Side-chain swaps in a nanobody against a deazaflavin-dependent oxidoreductase

The target is a nitroreductase family deazaflavin-dependent oxidoreductase from a Chloroflexota bacterium: MTNERSYRRPSRLRVHFFDPLARFMIGRGLAPGGNSQDGSGMRVLEVRGRKTGRWYQRPVVVGAVDGRRYIVSLWGESQWARNLRANAAAKLRVGSRIEPIEGHELKNEEEKAGVLLAICRKYPSVFRRYFKVDPKQVTLEQARELATRYPVFRIEIAAVDRVQGRGDADEAPTPMRDASRTSSPL

The starting binder is a 120-residue nanobody (VHH): QVQLQESGGGLVQAGGSLRLSCAASGRTSGIVVMAWFRQTPGKEREFVAAIVMSDGSTLYADSVKGRLTISRGNAKNTVSLQMNVLKPDDTAVYYCAAVSLIGNILDPYWGQGTQVTVSS

Predicted starting complex, target first:
């Protein structure tokens, strides 16, 4: 039985009902931080399924602290987090911009806690509802607790677009059984 | 902050039509998209349609294309959902949602919902 990792966090199955709206908005550049200079804000993460090899799309929040960018799995251990852990090559999309990236999970819990603390303080309105803490008064001890439950990935820009999004047969394929060209199953 | 008021629900025979409306009030600056979702008991809330308030461009779930039409109303921050050729499967509580760029797009403002019942 999974402990509650954050107040009001739906299961990963329930998050699915927001995906079409969020992807539509982000795809049109209607996203907080869509034109940010530090690369923070709402993005669509495109990640390969670890079992299927297909591309899946999920809305994510990118945080930028100390010259680096991160994404946090706000619902705890999610399918996109498992997929990104298995294959670091991914893409971030907002409007017409597509950014090839690599996502590398932070494994050191003290480093994760430091990043989570900084992200909570910098983006309080985004994280207040997910973490059951006051983001402006979050302590390092609370951040250490969050670090045990929420995967955090550091984002690095991929060297060339052919790294993962342009392989022979797997260039940005359309999901076969989805109801929408932008839907992403778990 | 933002209150959404839905109206227009009710009972209708299969093949019939209904028009739902939703008006946003309160701190409405920053609303960029308004949308309709629906939910039947025991199931997850499901996306129906969305509209960009500035230019009127739309998105529809595949299950409702050609039958349901979202449009902006004449009053500011108002949308409607014209529902035609209704099927029993369209029976649900319909929720209006409003998304603000000032806020978190993963946590839109919600109305209280309006019941639509389509009888055979």
């Amino acid at each position: 039985m999974t402990n509650e990792r954050s107040y009001r966090r739906p299961s990963r199955l329930r998050v699915h009902f927001f995906d079409p709206l969020a992807r539509f908005m982000i795809g049109r550049g209607l996203a907080p931080g869509g034109n940010s200079q530090d690369g923070s804000g709402m993005r669509v993460l495109e990640v390969r399924g670890r079992k299927t090899g297909r591309w899946y799309q999920r809305p994510v929040v990118v945080g930028a602290v100390d010259g680096r960018r991160y994404i946090v799995s706000l619902w705890g251990e999610s399918q996109w987090a498992r997929n990104l852990r298995a294959n670091a090559a991914a893409k971030l999309r907002v409007g017409s911009r597509i950014e090839p990236i690599e996502g590398h999970e932070l494994k050191n819990e003290e480093e994760k806690a430091g990043v989570l603390l900084a992200i909570c303080r910098k983006y309080p309105s985004v994280f207040r509802r997910y973490f059951k803490v006051d983001p402006k008064q979050v302590t390092l001890e609370q951040a250490r607790e969050l670090a045990t439950r929420y995967p955090v990935f550091r984002i690095e820009i991929a060297a060339v677009d052919r790294v993962q999004g342009r392989g022979d047969a797997d260039e940005a394929p359309t999901p076969m059984r989805d109801a929408s060209r932008t839907s992403s199953p778990l | 902050q933002v209150q959404l008021q839905e109206s227009g629900g009710g009972l209708v025979q299969a093949g019939g039509s209904l028009r739902l409306s939703c008006a946003a009030s309160g701190r409405t600056s920053g609303i960029v998209v308004m949308a309709w979702f629906r939910q039947t008991p025991g199931k997850e809330r499901e996306f129906v349609a969305a509209i960009v308030m500035s230019d009127g461009s739309t998105l529809y779930a595949d299950s409702v294309k050609g039958r349901l039409t979202i449009s902006r109303g004449n009053a500011k921050n108002t949308v409607s959902l014209q529902m035609n050729v209704l099927k029993p499967d369209d029976t649900a509580v319909y929720y209006c949602a409003a998304v603000s760029l000032i806020g978190n797009i993963l946590d839109p403002y919600w109305g209280q919902g309006t019941q639509v019942t389509v009888s055979s």

The site includes a helical stretch of the target bearing hydrophobic Phe17, Phe18, Leu21, Phe24 and Met25, followed by positively charged Arg28. Nearby lie the target's Leu30-Ala31-Pro32 loop, strand residue Met42, and a helix carrying Ser125, Val126 and Arg129. The nanobody meets this surface with its framework and its three binding loops, CDR1 to CDR3. Numbering is sequential along each chain and follows no antibody scheme.

All structures here, and all verdicts on whether binding rises, falls or holds, are computed rather than measured. Each candidate is made from the best design so far, the incumbent, and compared with it.

Does swapping the binder's leucine 59, a CDR2 residue resting against target Phe24, to tyrosine weaken binding? Yes, it is predicted to, and the starting design stays. The candidate cannot be placed reliably on the target, so there are no contacts to explain the loss.

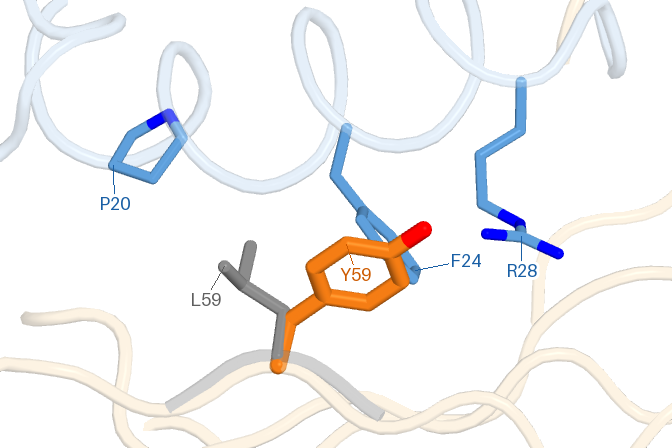
Leucine 59 (gray) to tyrosine (orange), laid onto the earlier pose, with target Pro20, Phe24 and Arg28 in blue. Here and below, any dashes link polar atoms that lie close in one sampled model; the description keeps to bonds found in a majority of the models.

Binder Val33 in CDR1 and Val99 in CDR3 touch target Met25, while binder Leu101 touches target Leu30 and Ala31. Where does a candidate with valine 33 to isoleucine, valine 99 to phenylalanine and leucine 101 to valine land? Below the incumbent, by prediction. In a shifted pose, Ile33 adds target Leu21 and Phe24, Phe99 trades Met25 for Leu21, and Val101 only grazes the target loop. A looser hold on that loop may contribute, but the swaps cannot be judged separately.

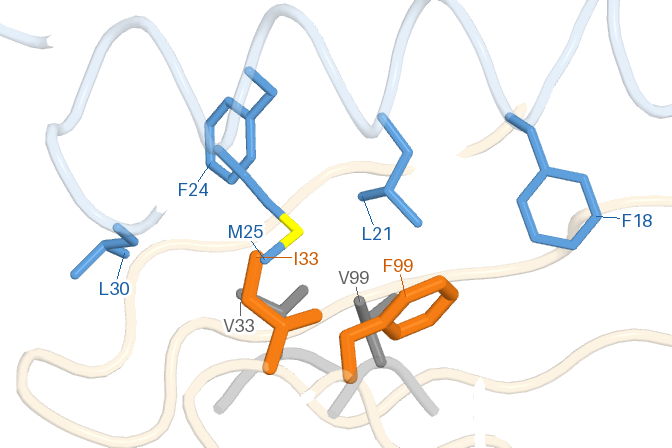
Valine 33 to isoleucine and valine 99 to phenylalanine, with target Leu21, Phe24 and Met25.

Is there cause to worry about valine 99 to isoleucine alone, given that valine's contact with target Met25? No, predicted binding improves, and this becomes the incumbent. Ile99 keeps Met25 and reaches target Leu21, and the pose shifts so that binder Leu59 meets Leu21 too. An extra carbon probably fills space beside the hydrophobic helix while preserving valine's branched shape.

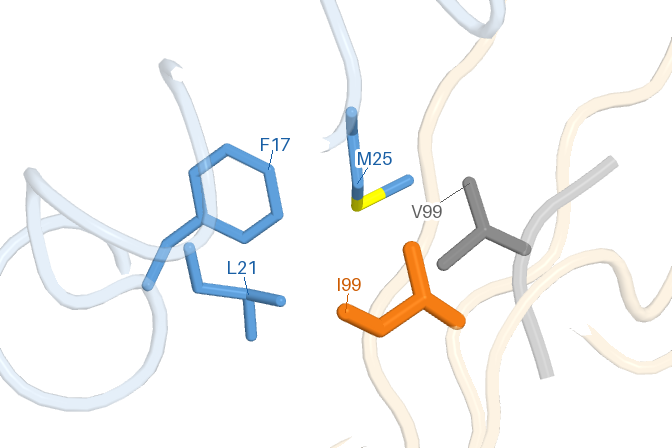
Valine 99 to isoleucine, with target Phe17, Leu21 and Met25.

In this incumbent, CDR3's Asn104 forms a hydrogen bond with the backbone of target Gly33. Does asparagine 104 to aspartate weaken binding? No, it is predicted to strengthen it, and the swap is carried forward. The pose shifts, and Asp104 lies against target Tyr123 and Ser125, hydrogen bonding to the serine's backbone and side chain. Binder Leu106 also gains target Ala22 and Met25. A carboxylate accepts hydrogen bonds well, which may help anchor CDR3 near the start of this helix.

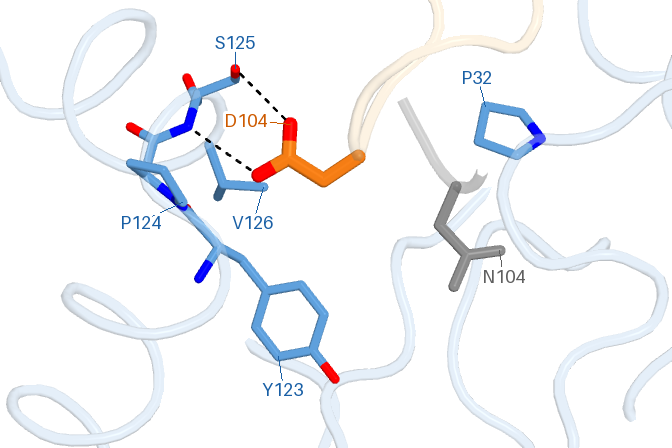
Asparagine 104 to aspartate, the old binder laid onto the new pose, with target Tyr123, Pro124 and Ser125.

Where does valine 33 to leucine, at CDR1's contact with target Met25, land relative to the incumbent? Far below it, in the prediction. No dependable pose emerges, so the cause stays open. Leucine is longer and branches farther from the backbone, and this position may have little room for it.

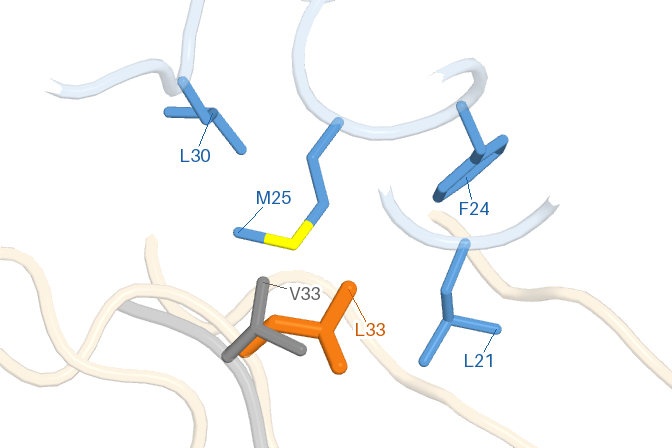
Valine 33 to leucine, with target Leu21, Phe24, Met25 and Leu30.

The binder's Ser57 hydrogen bonds to target Arg28, its Leu59 touches target Leu21 and Phe24, and its Leu101 covers target Leu30, Ala31 and Pro32. Should we fear combining serine 57 to aspartate, leucine 59 to serine and leucine 101 to isoleucine? No, binding is expected to improve, and all three enter the incumbent. Asp57 forms a salt bridge with Arg28 and touches Phe24, Ser59 retains Phe24, and Ile101 covers the same loop residues. Binder Ala50 also reaches Phe24. The new charge pair is a plausible benefit, though this candidate cannot assign credit.

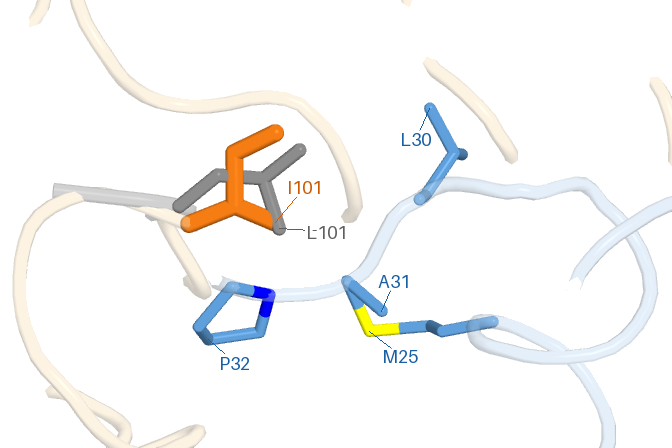
Leucine 101 to isoleucine, with target Met25, Leu30, Ala31 and Pro32.

CDR3's Leu106 nestles among target Phe18, Ala22, Met25, Pro32 and Met42. Does leucine 106 to methionine weaken binding? Yes, according to the prediction. Met106 keeps those neighbors, adds target Ile26 and Ala31, and makes a backbone hydrogen bond to target Arg129, while binder Phe37 loses Phe18. These contacts do not readily explain the decline, though flexible methionine may cost more to hold in place.

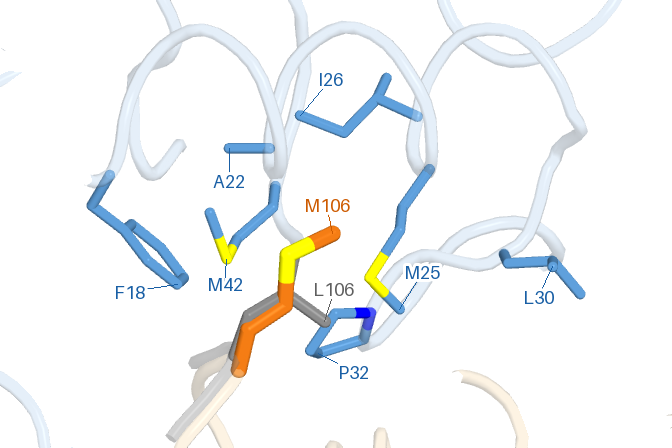
Leucine 106 to methionine, with target Phe18, Ala22, Met25, Ile26, Pro32 and Met42.

CDR3's Pro108 touches target Phe18. Where does proline 108 to tryptophan land? Below the incumbent in predicted binding. Trp108 reaches target Leu21 as well, but the pose moves, and binder Asp104 loses target Tyr123 and its bond to the Ser125 backbone. Proline's compact, rigid ring may help keep CDR3 in shape.

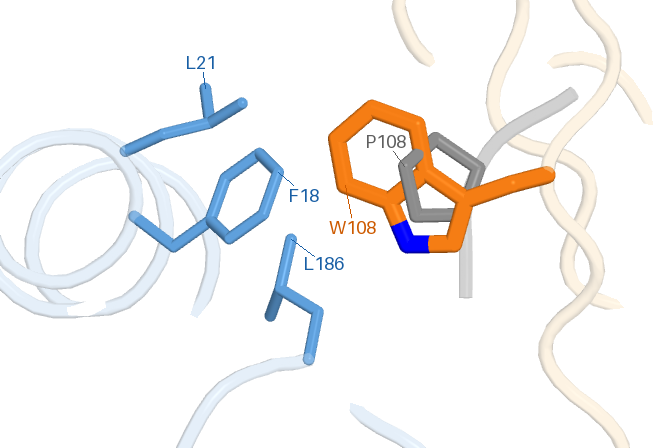
Proline 108 to tryptophan, with target Phe18, Leu21 and Leu186.

Is isoleucine 101 to serine, where the binder covers target Leu30, Ala31 and Pro32, a reason for concern? Yes, binding is predicted to worsen greatly. Ser101 makes no lasting contact, the pose shifts, and binder Ile102 meets Pro32 instead. A small polar side chain seems unable to cover this nonpolar loop.

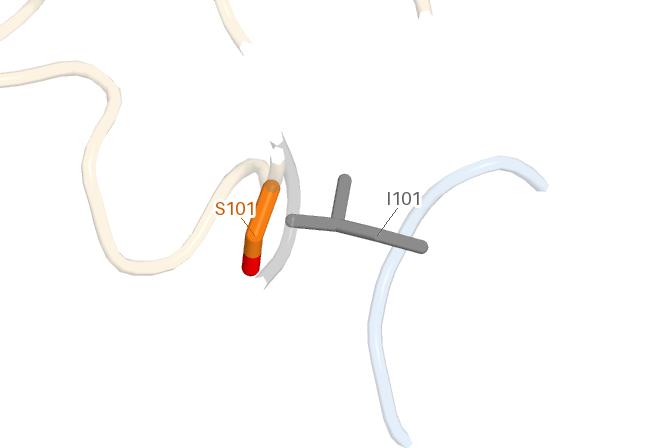
Isoleucine 101 to serine, the old binder laid onto the new pose, with no target residue close enough to draw.

The binder's Ala50 touches target Phe24, its Ile105 lies along target Ser125, Val126 and Arg129, and its Leu106 sits in the patch around target Met25. Do alanine 50 to leucine, isoleucine 105 to glutamate and leucine 106 to tyrosine together weaken binding? Yes, the predicted loss is large. Leu50 keeps Phe24, Glu105 gains a salt bridge with Arg129, and Tyr106 hydrogen bonds to the backbone of target Leu30. However, framework Phe37 loses target Phe18 and Leu21, and framework Phe47 loses target Pro20. Added bulk may ease the framework off the helix, but no single swap can be blamed.

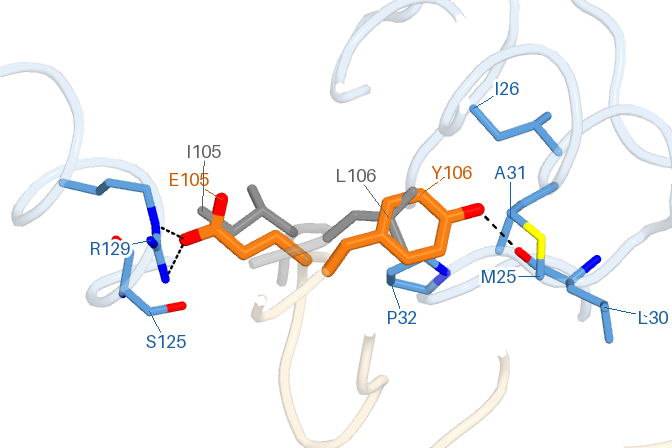
Leucine 106 to tyrosine and isoleucine 105 to glutamate, with target Met25, Leu30, Ser125 and Arg129.

Where does isoleucine 105 to proline land, replacing the side chain beside target Ser125, Val126 and Arg129? Far below the incumbent, as computed. Pro105 contacts target Pro32 and Met42 instead, and binder Ile101 loses target Leu30 and Pro32. Proline restricts the backbone and probably bends CDR3 away from its earlier fit.

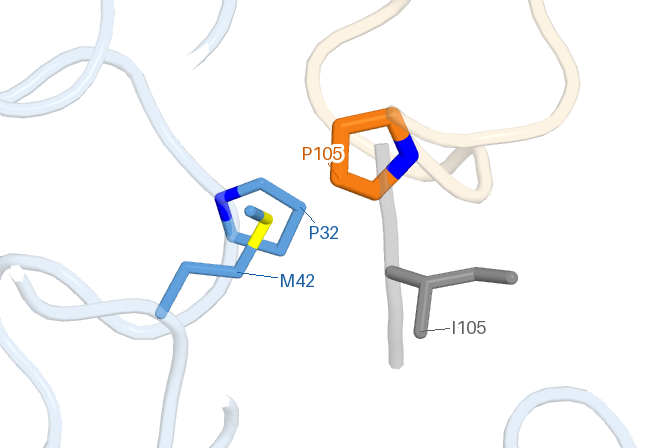
Isoleucine 105 to proline, the old binder laid onto the new pose, with target Pro32 and Met42.

CDR2's Asp55 makes a salt bridge with target Arg28. Should aspartate 55 to tyrosine worry us? Yes, predicted binding falls sharply. Tyr55 finds no stable partner, and in the shifted pose binder Asp104 loses target Tyr123 and Ser125. The charge pair may help position the whole nanobody.

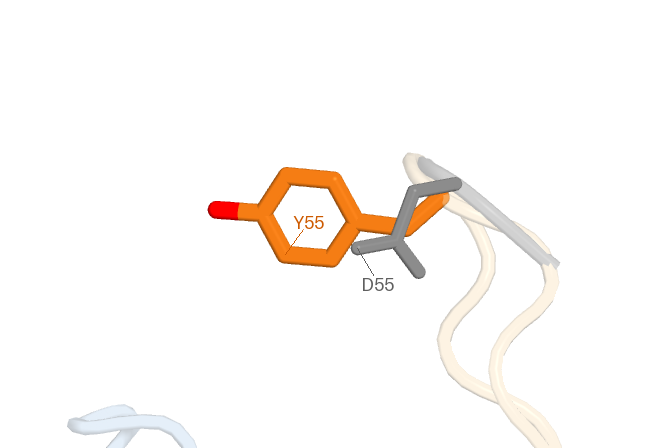
Aspartate 55 to tyrosine, the old binder laid onto the new pose, with no target residue near enough to show.

Binder Asp57 also pairs with target Arg28, and touches target Phe24. Does aspartate 57 to isoleucine weaken binding? Yes, severely, in the prediction. Ile57 still touches both residues, but the salt bridge is gone, and binder Asp104 loses target Ser125. Nonpolar contact apparently cannot replace the negative charge here.

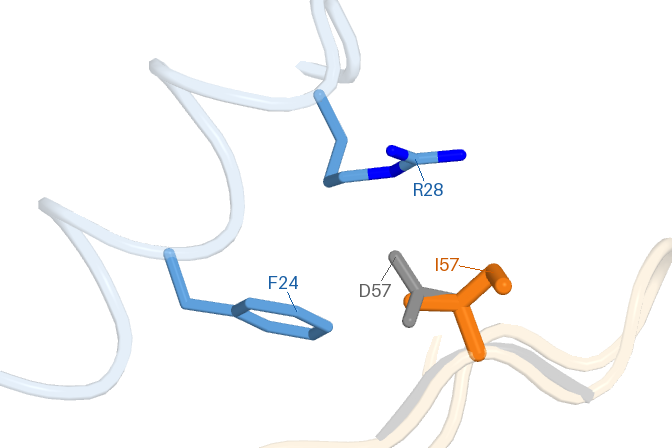
Aspartate 57 to isoleucine, the old binder laid onto the new pose, with target Phe24 and Arg28.

Where does aspartate 55 to proline land, given that aspartate's pairing with target Arg28? It is modelled far below the incumbent. Pro55 has no persistent contact with the target, and binder Asp57 slips off target Phe24. The missing charge is a likely cause, perhaps compounded by a constrained CDR2 backbone.

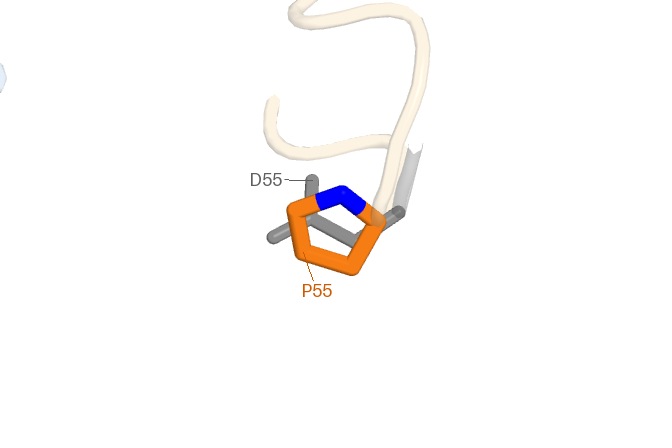
Aspartate 55 to proline, the old binder laid onto the new pose, with no target residue within drawing range.

Is there reason to worry about aspartate 55 to glutamate, at the same salt bridge to target Arg28? Yes, binding is expected to worsen, though less than with tyrosine or proline. Glu55 keeps the charge yet holds no steady contact. Its extra carbon probably misplaces the carboxylate, suggesting that reach matters along with charge.

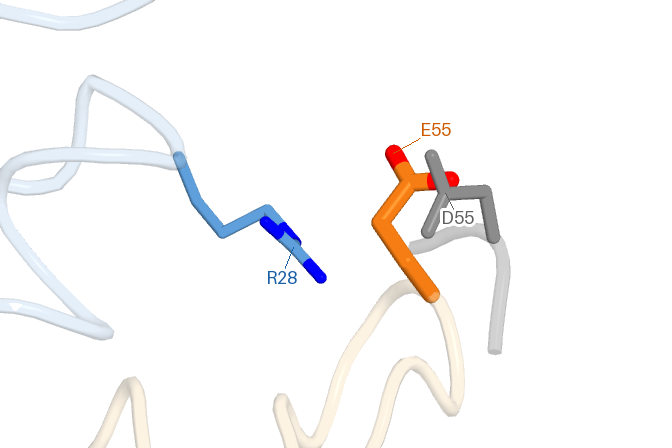
Aspartate 55 to glutamate, with target Arg28.

Does returning isoleucine 101 to leucine, against target Leu30, Ala31 and Pro32, weaken binding? No, predicted binding looks about the same, and the incumbent stays. Leu101 keeps Leu30 and Ala31, so either hydrophobic side chain appears to serve. The earlier gain from three swaps therefore probably comes from binder position 57, position 59 or both.

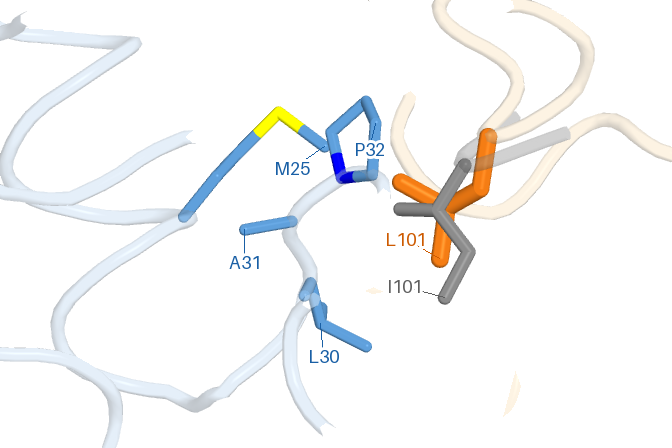
Isoleucine 101 to leucine, with target Met25, Leu30, Ala31 and Pro32.

The binder's Asp57 pairs with target Arg28, its Ile99 touches target Leu21 and Met25, and its Leu106 fills the neighboring hydrophobic patch. Where does a candidate with aspartate 57 to alanine, isoleucine 99 to leucine and leucine 106 to glutamine land? Far below the incumbent, by prediction. Leu99 keeps its partners, but Ala57 merely brushes target Phe24 and Arg28, and Gln106 leaves the patch and only skims target Arg129. Losing the salt bridge and the hydrophobic contact could both matter, in unknown proportions.

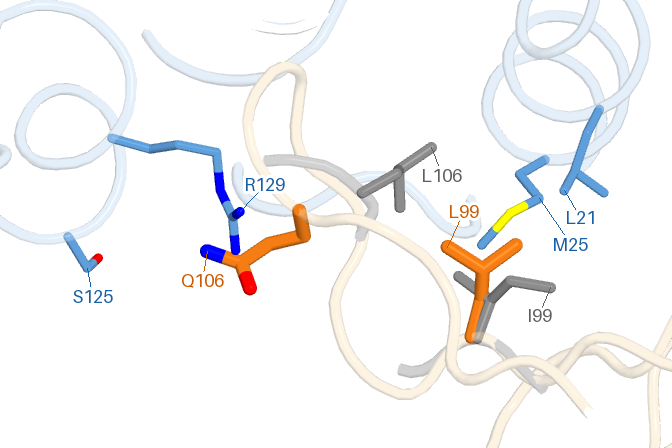
Leucine 106 to glutamine and isoleucine 99 to leucine, the old binder laid onto the new pose, with target Leu21, Met25, Ser125 and Arg129.

The best design overall carries serine 57 to aspartate, leucine 59 to serine, valine 99 to isoleucine, leucine 101 to isoleucine and asparagine 104 to aspartate. It is predicted to bind far better than the start, and its interface is modelled with confidence.

Its sequence is: QVQLQESGGGLVQAGGSLRLSCAASGRTSGIVVMAWFRQTPGKEREFVAAIVMSDGDTSYADSVKGRLTISRGNAKNTVSLQMNVLKPDDTAVYYCAAISIIGDILDPYWGQGTQVTVSS

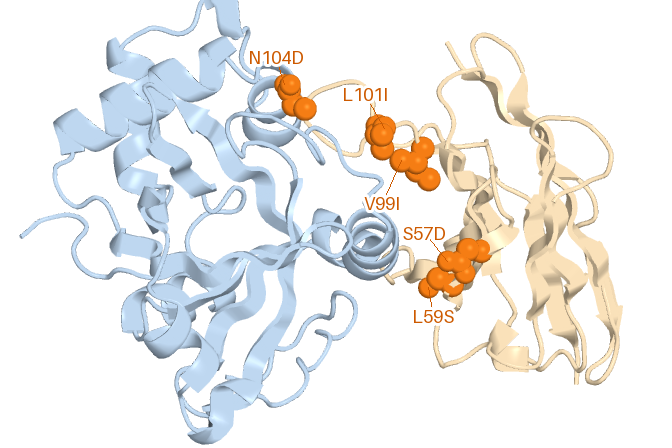
The whole final complex, with the target pale blue, the binder pale orange and side chains that differ from the start as orange spheres.

Against this target, the predictions favor a closely fitted hydrophobic center. Binder Val33, Ile99 and Leu106 gather around target Met25, isoleucine or leucine at binder position 101 covers the target's Leu30 loop, and framework Phe37, Phe47 and Trp110 meet the target helix between Phe17 and Leu21. At the edges they favor short acidic side chains: binder Asp55 and Asp57 for target Arg28, and binder Asp104 for target Ser125. Binder Asp107 pairs with target Arg129, though no candidate tests it.

The predictions also favor keeping the binder's Ile105 and Pro108. They disfavor leucine at binder position 33, tyrosine at 59, serine at 101, proline at 105, methionine at 106 and tryptophan at 108, as well as removing the charge at 55 or 57, or even lengthening Asp55 to glutamate. Extra contacts at one position are no guarantee of better predicted binding, so each swap is best judged by what happens across the whole interface.